A small hydrophobic patch surrounded by acidic loops poses an awkward chemical problem. A binder has to cover the patch without stranding the nearby carboxylates and backbone groups, which need water or another hydrogen-bonding partner. A nanobody faced just such a site on adenosylmethionine decarboxylase.

The target sequence: MQGLHLIADLYQCECNPKFLLDRDVLESKCVQFCQDAGLTPLGAYFYQFTHDTGEQAGVTGTVVLAESHVAIHTWPETGAVTLDIYVCNFSRDNSDRARAVYDKLVAMLKPGQIQAQDIMRGELPLAAAA

The starting nanobody: QWQLVESGGGLVQAGGSLRLSCTASGFTDSILYMGWYRQTAGNEREWVAFIFRGGYTIYADSVKGRFTISRDNAKNTVYLQMNSLKPEDTAVYYCATWRPEGTRQVTYWGQGTPVTVSS

Computed backbone of the complex, before any changes:
Amino acid sequence: MQGLHLIADLYQCECNPKFLLDRDVLESKCVQFCQDAGLTPLGAYFYQFTHDTGEQAGVTGTVVLAESHVAIHTWPETGAVTLDIYVCNFSRDNSDRARAVYDKLVAMLKPGQIQAQDIMRGELPLAAAA
Amino acid sequence: QWQLVESGGGLVQAGGSLRLSCTASGFTDSILYMGWYRQTAGNEREWVAFIFRGGYTIYADSVKGRFTISRDNAKNTVYLQMNSLKPEDTAVYYCATWRPEGTRQVTYWGQGTPVTVSS
Repeated sequence: MQGLHLIADLYQCECNPKFLLDRDVLESKCVQFCQDAGLTPLGAYFYQFTHDTGEQAGVTGTVVLAESHVAIHTWPETGAVTLDIYVCNFSRDNSDRARAVYDKLVAMLKPGQIQAQDIMRGELPLAAAA
Repeated sequence: QWQLVESGGGLVQAGGSLRLSCTASGFTDSILYMGWYRQTAGNEREWVAFIFRGGYTIYADSVKGRFTISRDNAKNTVYLQMNSLKPEDTAVYYCATWRPEGTRQVTYWGQGTPVTVSS
């Protein structure tokens, strides 16, 4: 189960507001970017948060991939987005595909500031030699 | 019955300024998102500026640094201050809000206010 997990917090996103507010638009883009990168979407679930008065308050969602997943959550009121992209590398190395999805999302969302980490999952640490 | 009414458009020379206003009526205090769009003949409406509930603002690349969006919650009004205007800013400017209704996403548009920037 070795794989690459890209985790990012995006701040002050300066994009078209529909990418922060609209469930259907954000879902379509996330699925499209996965397909374009050569990953295999199996399904998606995106939820439209609303205020008590009916207005959009953000979106949370996941694209389920044969290779694992993309997850994203938007906070329009502050222009913030959290995302993670995890791919398993069992049958082939999907790391470049995961990075392509990440790059497309960042380019679309146009953050003013990013805090990001690359985490390798499923690796065992090397034992220290005596 | 809801209504969005724009005002402040007109003719201005390049380098000049205009301030657009959009007043919302018939909505509850709950209008949390408002934006400005513009349209030239034969083209789709393009997003210009948007202001979120918490006061966070975003701008299209073509207007960043020249336009400023703001709101007055007490008057339920959104403003677009347009400085350093260029002929390519010539368009009909619309204010809009974007709300879910039932299972559908609905955009509410104003009537538009024309802006002409002469060279």

All structures here were modelled, and all binding effects were predicted from them rather than measured. Numbering runs sequentially along each chain, not by an antibody scheme. Each step began from the best design so far, which we will call the reference.

## Step 1: I58P

We began in the binder's CDR2, where I58 lay against target E14 and P17. The substitution I58P was classified as strongly affinity-enhancing in the prediction, and became the reference.

Proline only grazed target C13, E14 and C15. However, the backbone of binder Y59 gained a hydrogen bond to target E14, and binder W98 met target L21. The compact, rigid ring may have helped the rest of the binder settle.

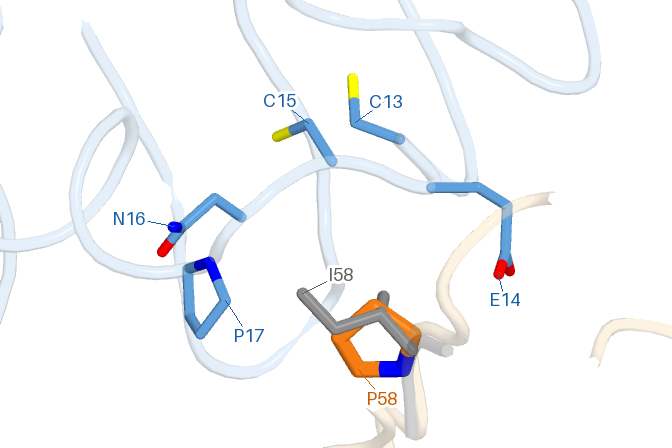
I58P, with the old side chain in gray, the new in orange, and target residues C13 through P17 in blue. Dashes in these pictures mark polar contacts in a single prediction; the text follows the consensus of the predictions, so the two can differ.

## Step 2: Y33Q+G54A

Binder Y33, in CDR1, touched target L21 and E55 and hydrogen-bonded to the Q56 backbone. Binder G54, in CDR2, bonded through its backbone to target E77. The binder bearing Y33Q+G54A was predicted to stick better than the reference, and both substitutions were carried forward.

Glutamine kept tyrosine's contacts, while alanine packed against target E77 in place of the hydrogen bond. Framework residues Y37 and W47 gained contacts with target N16 and E14, respectively, though binder L32 and Y59 lost some. Neither substitution can be credited alone.

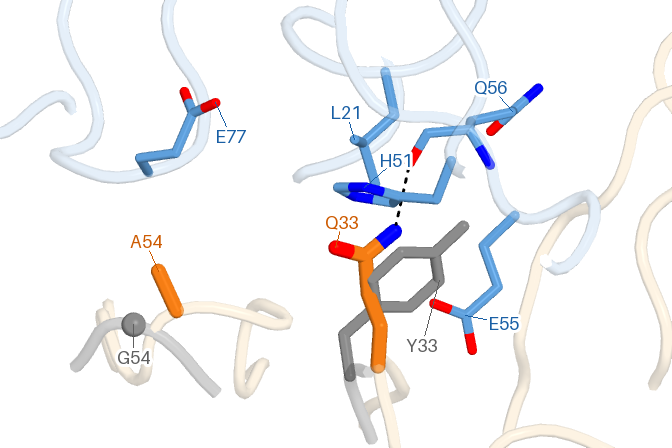
Y33Q+G54A, with target L21, H51, E55, Q56 and E77.

## Step 3: Y59P

Binder Y59, in CDR2, only brushed target E14. The expected effect of Y59P was that binding got much weaker, so the reference stood.

The variant could not be placed reliably on the target. Proline removes a backbone NH and restricts the chain, so a second one in a row may have distorted this segment.

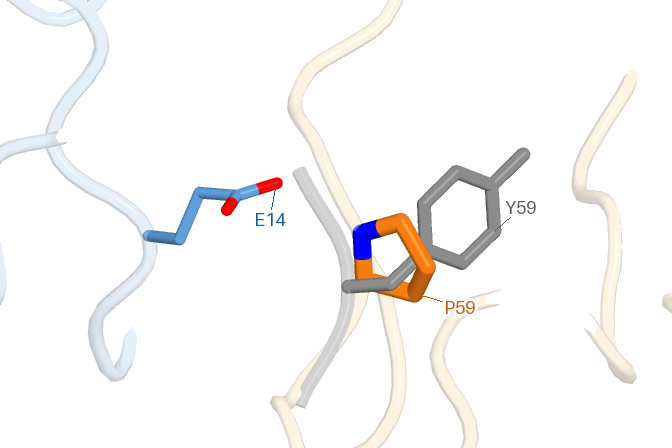
Y59P laid onto the earlier design's pose, beside target E14.

## Step 4: Y56H

Binder Y56, in CDR2, hydrogen-bonded to the target backbone at Q12 and C13 and rested against Q12, T78 and G79. The call for Y56H was that predicted binding went sharply down, and tyrosine stayed.

Histidine preserved the packing and the bond to target C13, but lost the bond to Q12. The framework contacts gained in step 2 also disappeared. Perhaps the shorter side chain could not hold the same alignment.

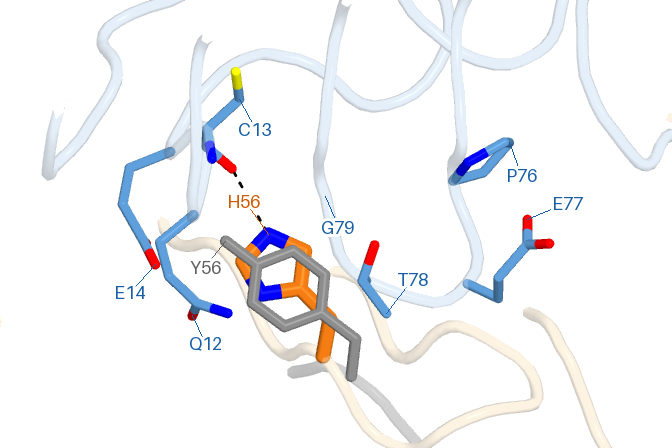
Y56H, with target Q12 through E14 and P76 through G79.

## Step 5: Y56K

Y56K put a flexible, charged chain in place of that same tyrosine, which bridged the target's Q12 and T78 loops. The prediction classified this mutant as affinity-reducing, and it was set aside.

Lysine touched only target T78 and made neither backbone bond, which again suggested that tyrosine's fit mattered. The contacts did not explain why lysine cost less than histidine.

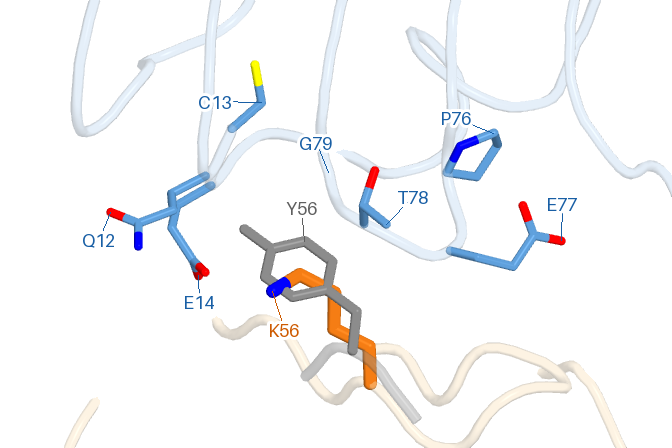
Y56K, with target residues including Q12, C13, T78 and G79.

## Step 6: P58L

Binder P58 by now rested against target E14. With P58L, the nanobody was predicted to stick far worse than the reference, so proline remained.

Leucine touched target E14 and P17, as the original isoleucine had, but binder Y37 lost target N16 and binder W47 lost target E14. Extra bulk here plausibly held the framework away.

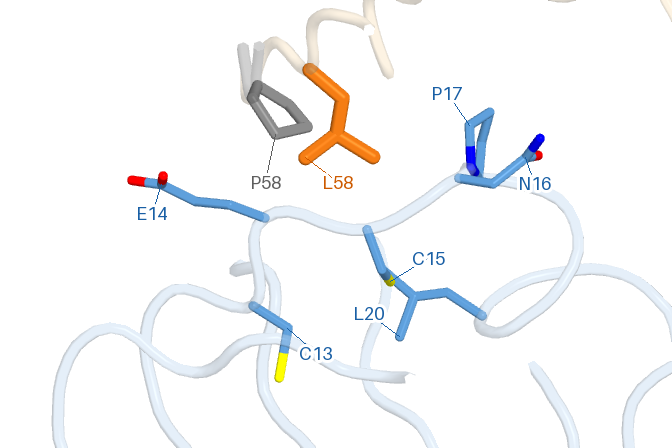
P58L, with target C13 through P17 and L20.

## Step 7: F52Y+Y56H

Binder F52, in CDR2, contacted target P17, L20, L21 and P76, while binder Y56 held the backbone of target Q12 and C13. The computed effect of F52Y+Y56H was weaker binding, and neither substitution was kept.

The new tyrosine lost target L20, and histidine merely skimmed its surroundings, without either hydrogen bond. Losing those bonds probably hurt, though the contacts left it unclear why the pair fared less badly than Y56H alone.

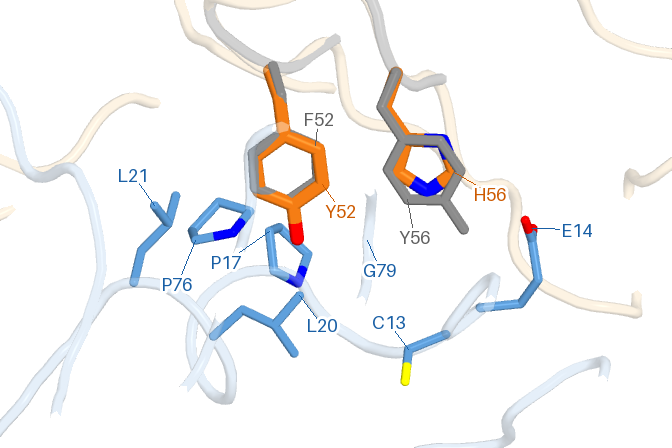
F52Y+Y56H, with target C13, E14, P17, L20, L21, P76 and G79.

## Step 8: F52S

F52S exchanged the binder's ring against target P17, L20, L21 and P76 for a small polar side chain. Here the call was that predicted binding went up, and this became the reference.

Serine sat against target E77 and hydrogen-bonded to its backbone. Binder W98 gained a backbone-to-backbone bond with target Q56 while leaving K18, and binder D61 lost its salt bridge to target K110. The new hydrogen bonds apparently outweighed the losses, hydrophobic packing included.

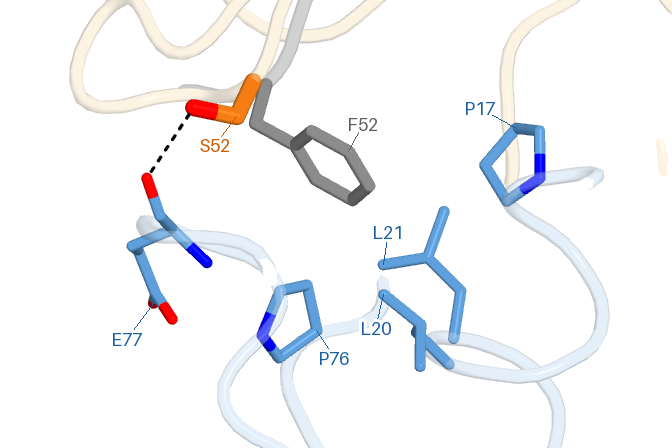
F52S, with target P17, L20, L21, P76 and E77.

## Step 9: R99Q

Over in CDR3, binder R99 hydrogen-bonded to the backbone of target T53 and touched target G54. R99Q was classified as affinity-neutral in the prediction, leaving the reference unchanged.

Glutamine gave up the bond but lay against target G54 and E55. Positive charge seemed dispensable here, despite the nearby acid.

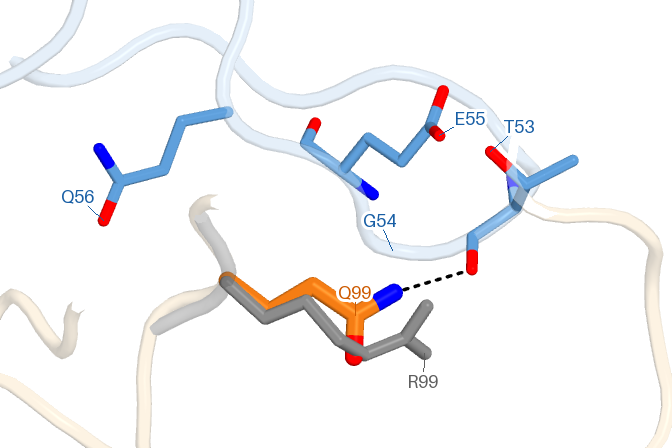
R99Q, with target T53 through Q56.

## Step 10: Y56L

Binder Y56 still bonded to target Q12 and C13 and covered T78 and G79. The binder bearing Y56L was predicted to stick far worse than the reference, and was dropped.

No dependable bound structure emerged. Leucine has neither an aromatic ring nor a polar tip, so it presumably could not replace tyrosine's interactions.

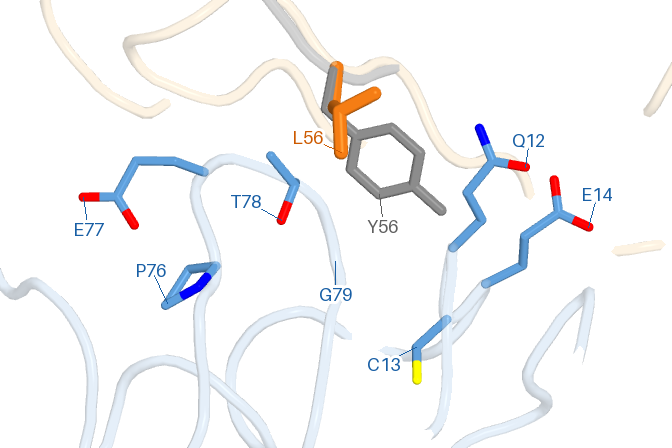
Y56L laid onto the earlier design's pose, with target Q12 through E14 and P76 through G79.

## Step 11: P58R

P58R placed a positive charge where the binder's proline touched target E14. Its expected effect was much weaker binding, and proline was retained.

Arginine hydrogen-bonded to the target backbone at C13 and P76 and packed against E14 and G79. But notice the price: binder Y56 lost both its backbone bonds. Arginine seems to have competed with its neighbour for the same site.

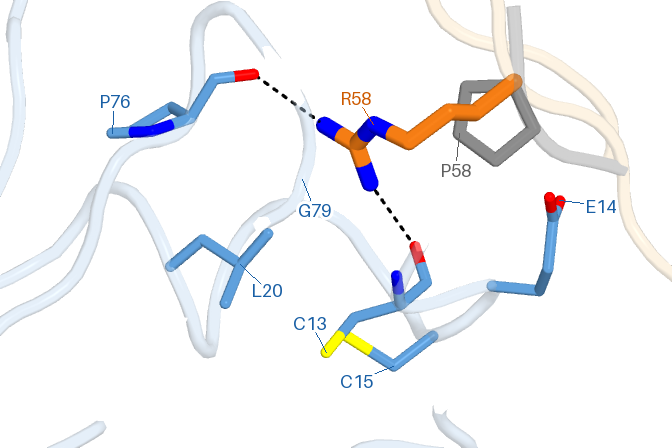
P58R, with target C13, E14, C15, L20, P76 and G79.

## Step 12: A54H

Binder A54 nestled against target E77. For A54H, the call was that computed binding fell steeply, so alanine stayed.

The variant's position on the target was too uncertain to read contacts from. Since glycine and alanine had both fitted, histidine may simply have been too large.

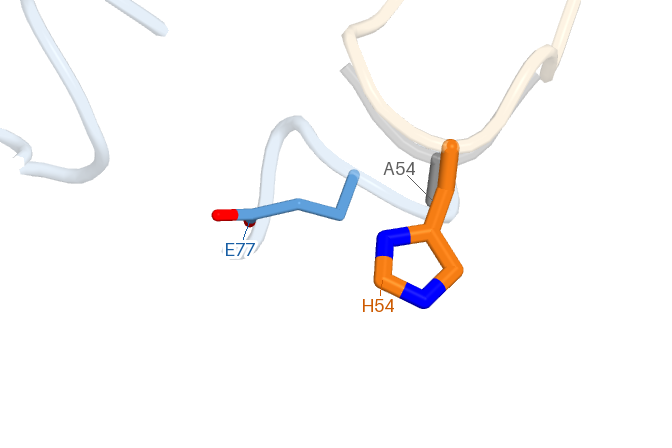
A54H laid onto the earlier design's pose, beside target E77.

## Step 13: F50L

Binder F50, in CDR2, covered the target's hydrophobic P17 and L21. The F50L mutant was predicted to be strongly affinity-reducing and was not kept.

Leucine reached only P17. Binder Q33 and Y37 also lost packing against target E55 and N16, respectively. The smaller side chain probably could not span the patch.

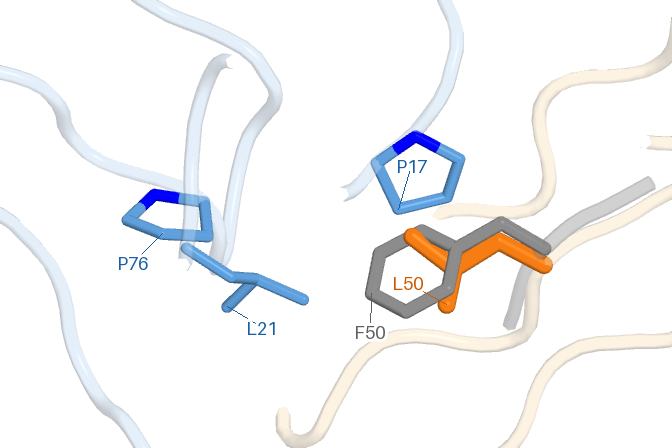
F50L, with target P17, L21 and P76.

## Step 14: F50W

F50W enlarged that same binder ring over target P17 and L21. This nanobody was predicted to stick worse than the reference, so phenylalanine remained.

Tryptophan kept both contacts. Binder D61 regained target K110 and binder W98 regained target K18, but W98 lost its backbone bond to target Q56. The larger ring may have shifted how the binder sat.

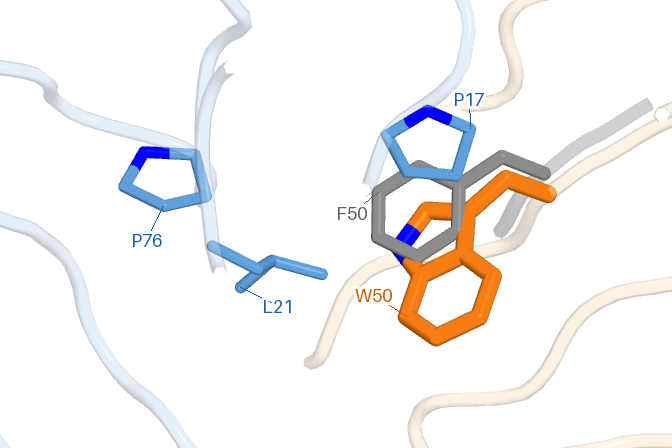
F50W, with target P17, L21 and P76.

## Step 15: R99Y

R99Y replaced the binder arginine lying along target T53 and G54. The modelled effect was that binding got neither stronger nor weaker, and the reference held.

Tyrosine kept the bond to the target's T53 backbone and packed along T53, G54 and E55. As with glutamine, the position appeared tolerant.

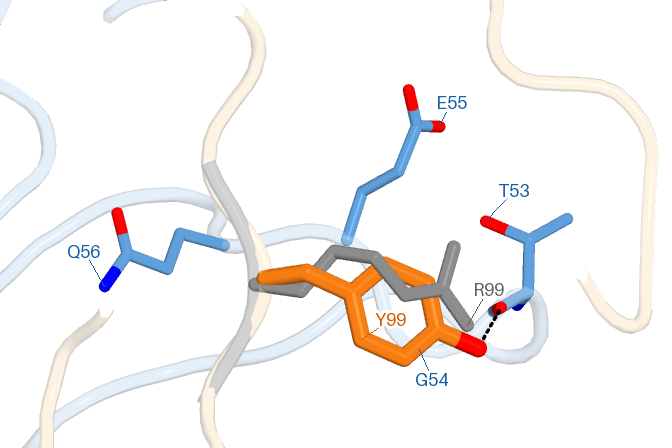
R99Y, with target T53 through Q56.

## Step 16: D29T+W98Y

Binder D29, in CDR1, touched target T53. Binder W98, in CDR3, contacted target P17, L21 and Q56, with a backbone bond to the last. The call for D29T+W98Y was that predicted binding stayed flat, and the pair was not adopted.

Threonine added a bond to the target's T53 backbone. Tyrosine traded target P17 for K18 and kept the rest. Meanwhile, binder R53 lost its bonds to target T53 and E55, so gains and losses may have cancelled.

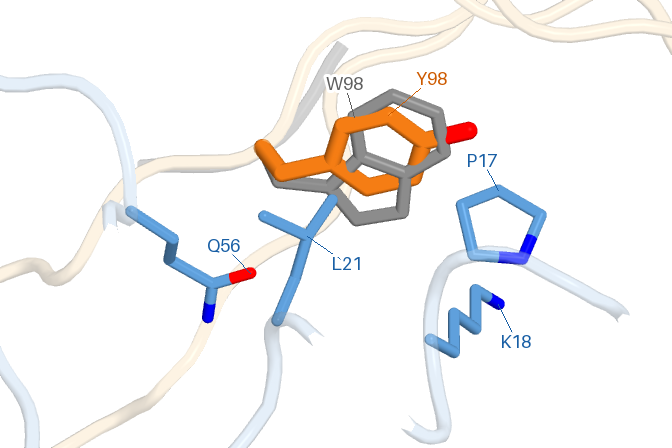
W98Y, with target P17, K18, L21 and Q56.

## Step 17: S30R

Binder S30, in CDR1, made only glancing contact with target E55. The prediction classified S30R as affinity-neutral, and serine stayed.

Arginine scarcely reached target T53 and E55 and formed no salt bridge, probably because it sat too far out on the rim.

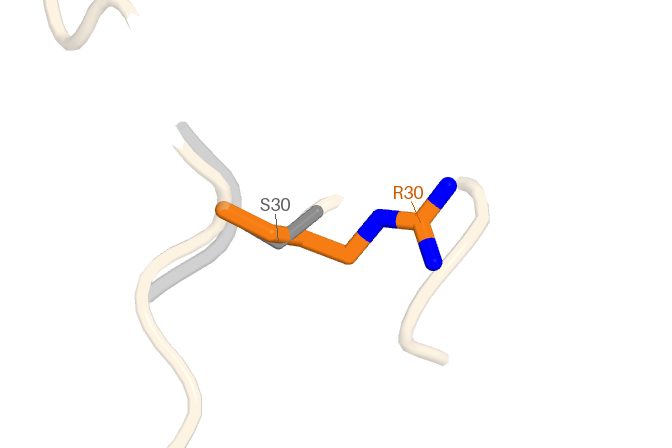
S30R, with no target residue close enough to be drawn.

## What the target asked for

The best design was the one from step 8, carrying Y33Q+F52S+G54A+I58P. It was predicted to bind far better than the start, with a confidently modelled interface.

Its sequence: QWQLVESGGGLVQAGGSLRLSCTASGFTDSILQMGWYRQTAGNEREWVAFISRAGYTPYADSVKGRFTISRDNAKNTVYLQMNSLKPEDTAVYYCATWRPEGTRQVTYWGQGTPVTVSS

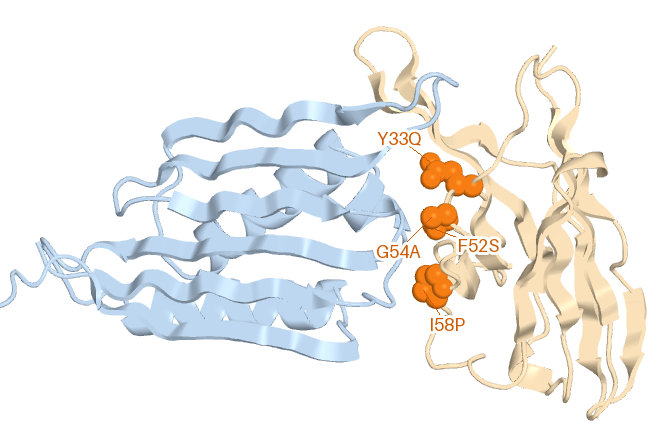
The whole final complex, with the target in pale blue, the binder in pale orange, and the side chains that differ from the start as orange spheres.

So what should we take away? The predictions favored a closely fitted CDR2: tyrosine at binder position 56 to hold the backbone of target Q12 and C13, compact proline at 58, and phenylalanine at 50 to span target P17 and L21. Facing target E77, they favored small side chains, serine at 52 and alanine at 54, although alanine's benefit was never separated from that of glutamine at 33.

Around that core, binder Y37 and W47 held the target's N16 region, binder Q33, R53 and W98 engaged the target's loop around E55 and Q56, and binder K64 paired with target E14. Binder positions 30 and 99 tolerated the substitutions tried, as did 29 and 98 when changed together.

The predictions argued against replacing binder Y56, resizing F50, adding bulk at 54 or 58, or putting proline at 59. Despite the acidic loops, no added lysine or arginine helped. They favored side chains sized to their space, which left the hydrogen bonds to the target's backbone intact.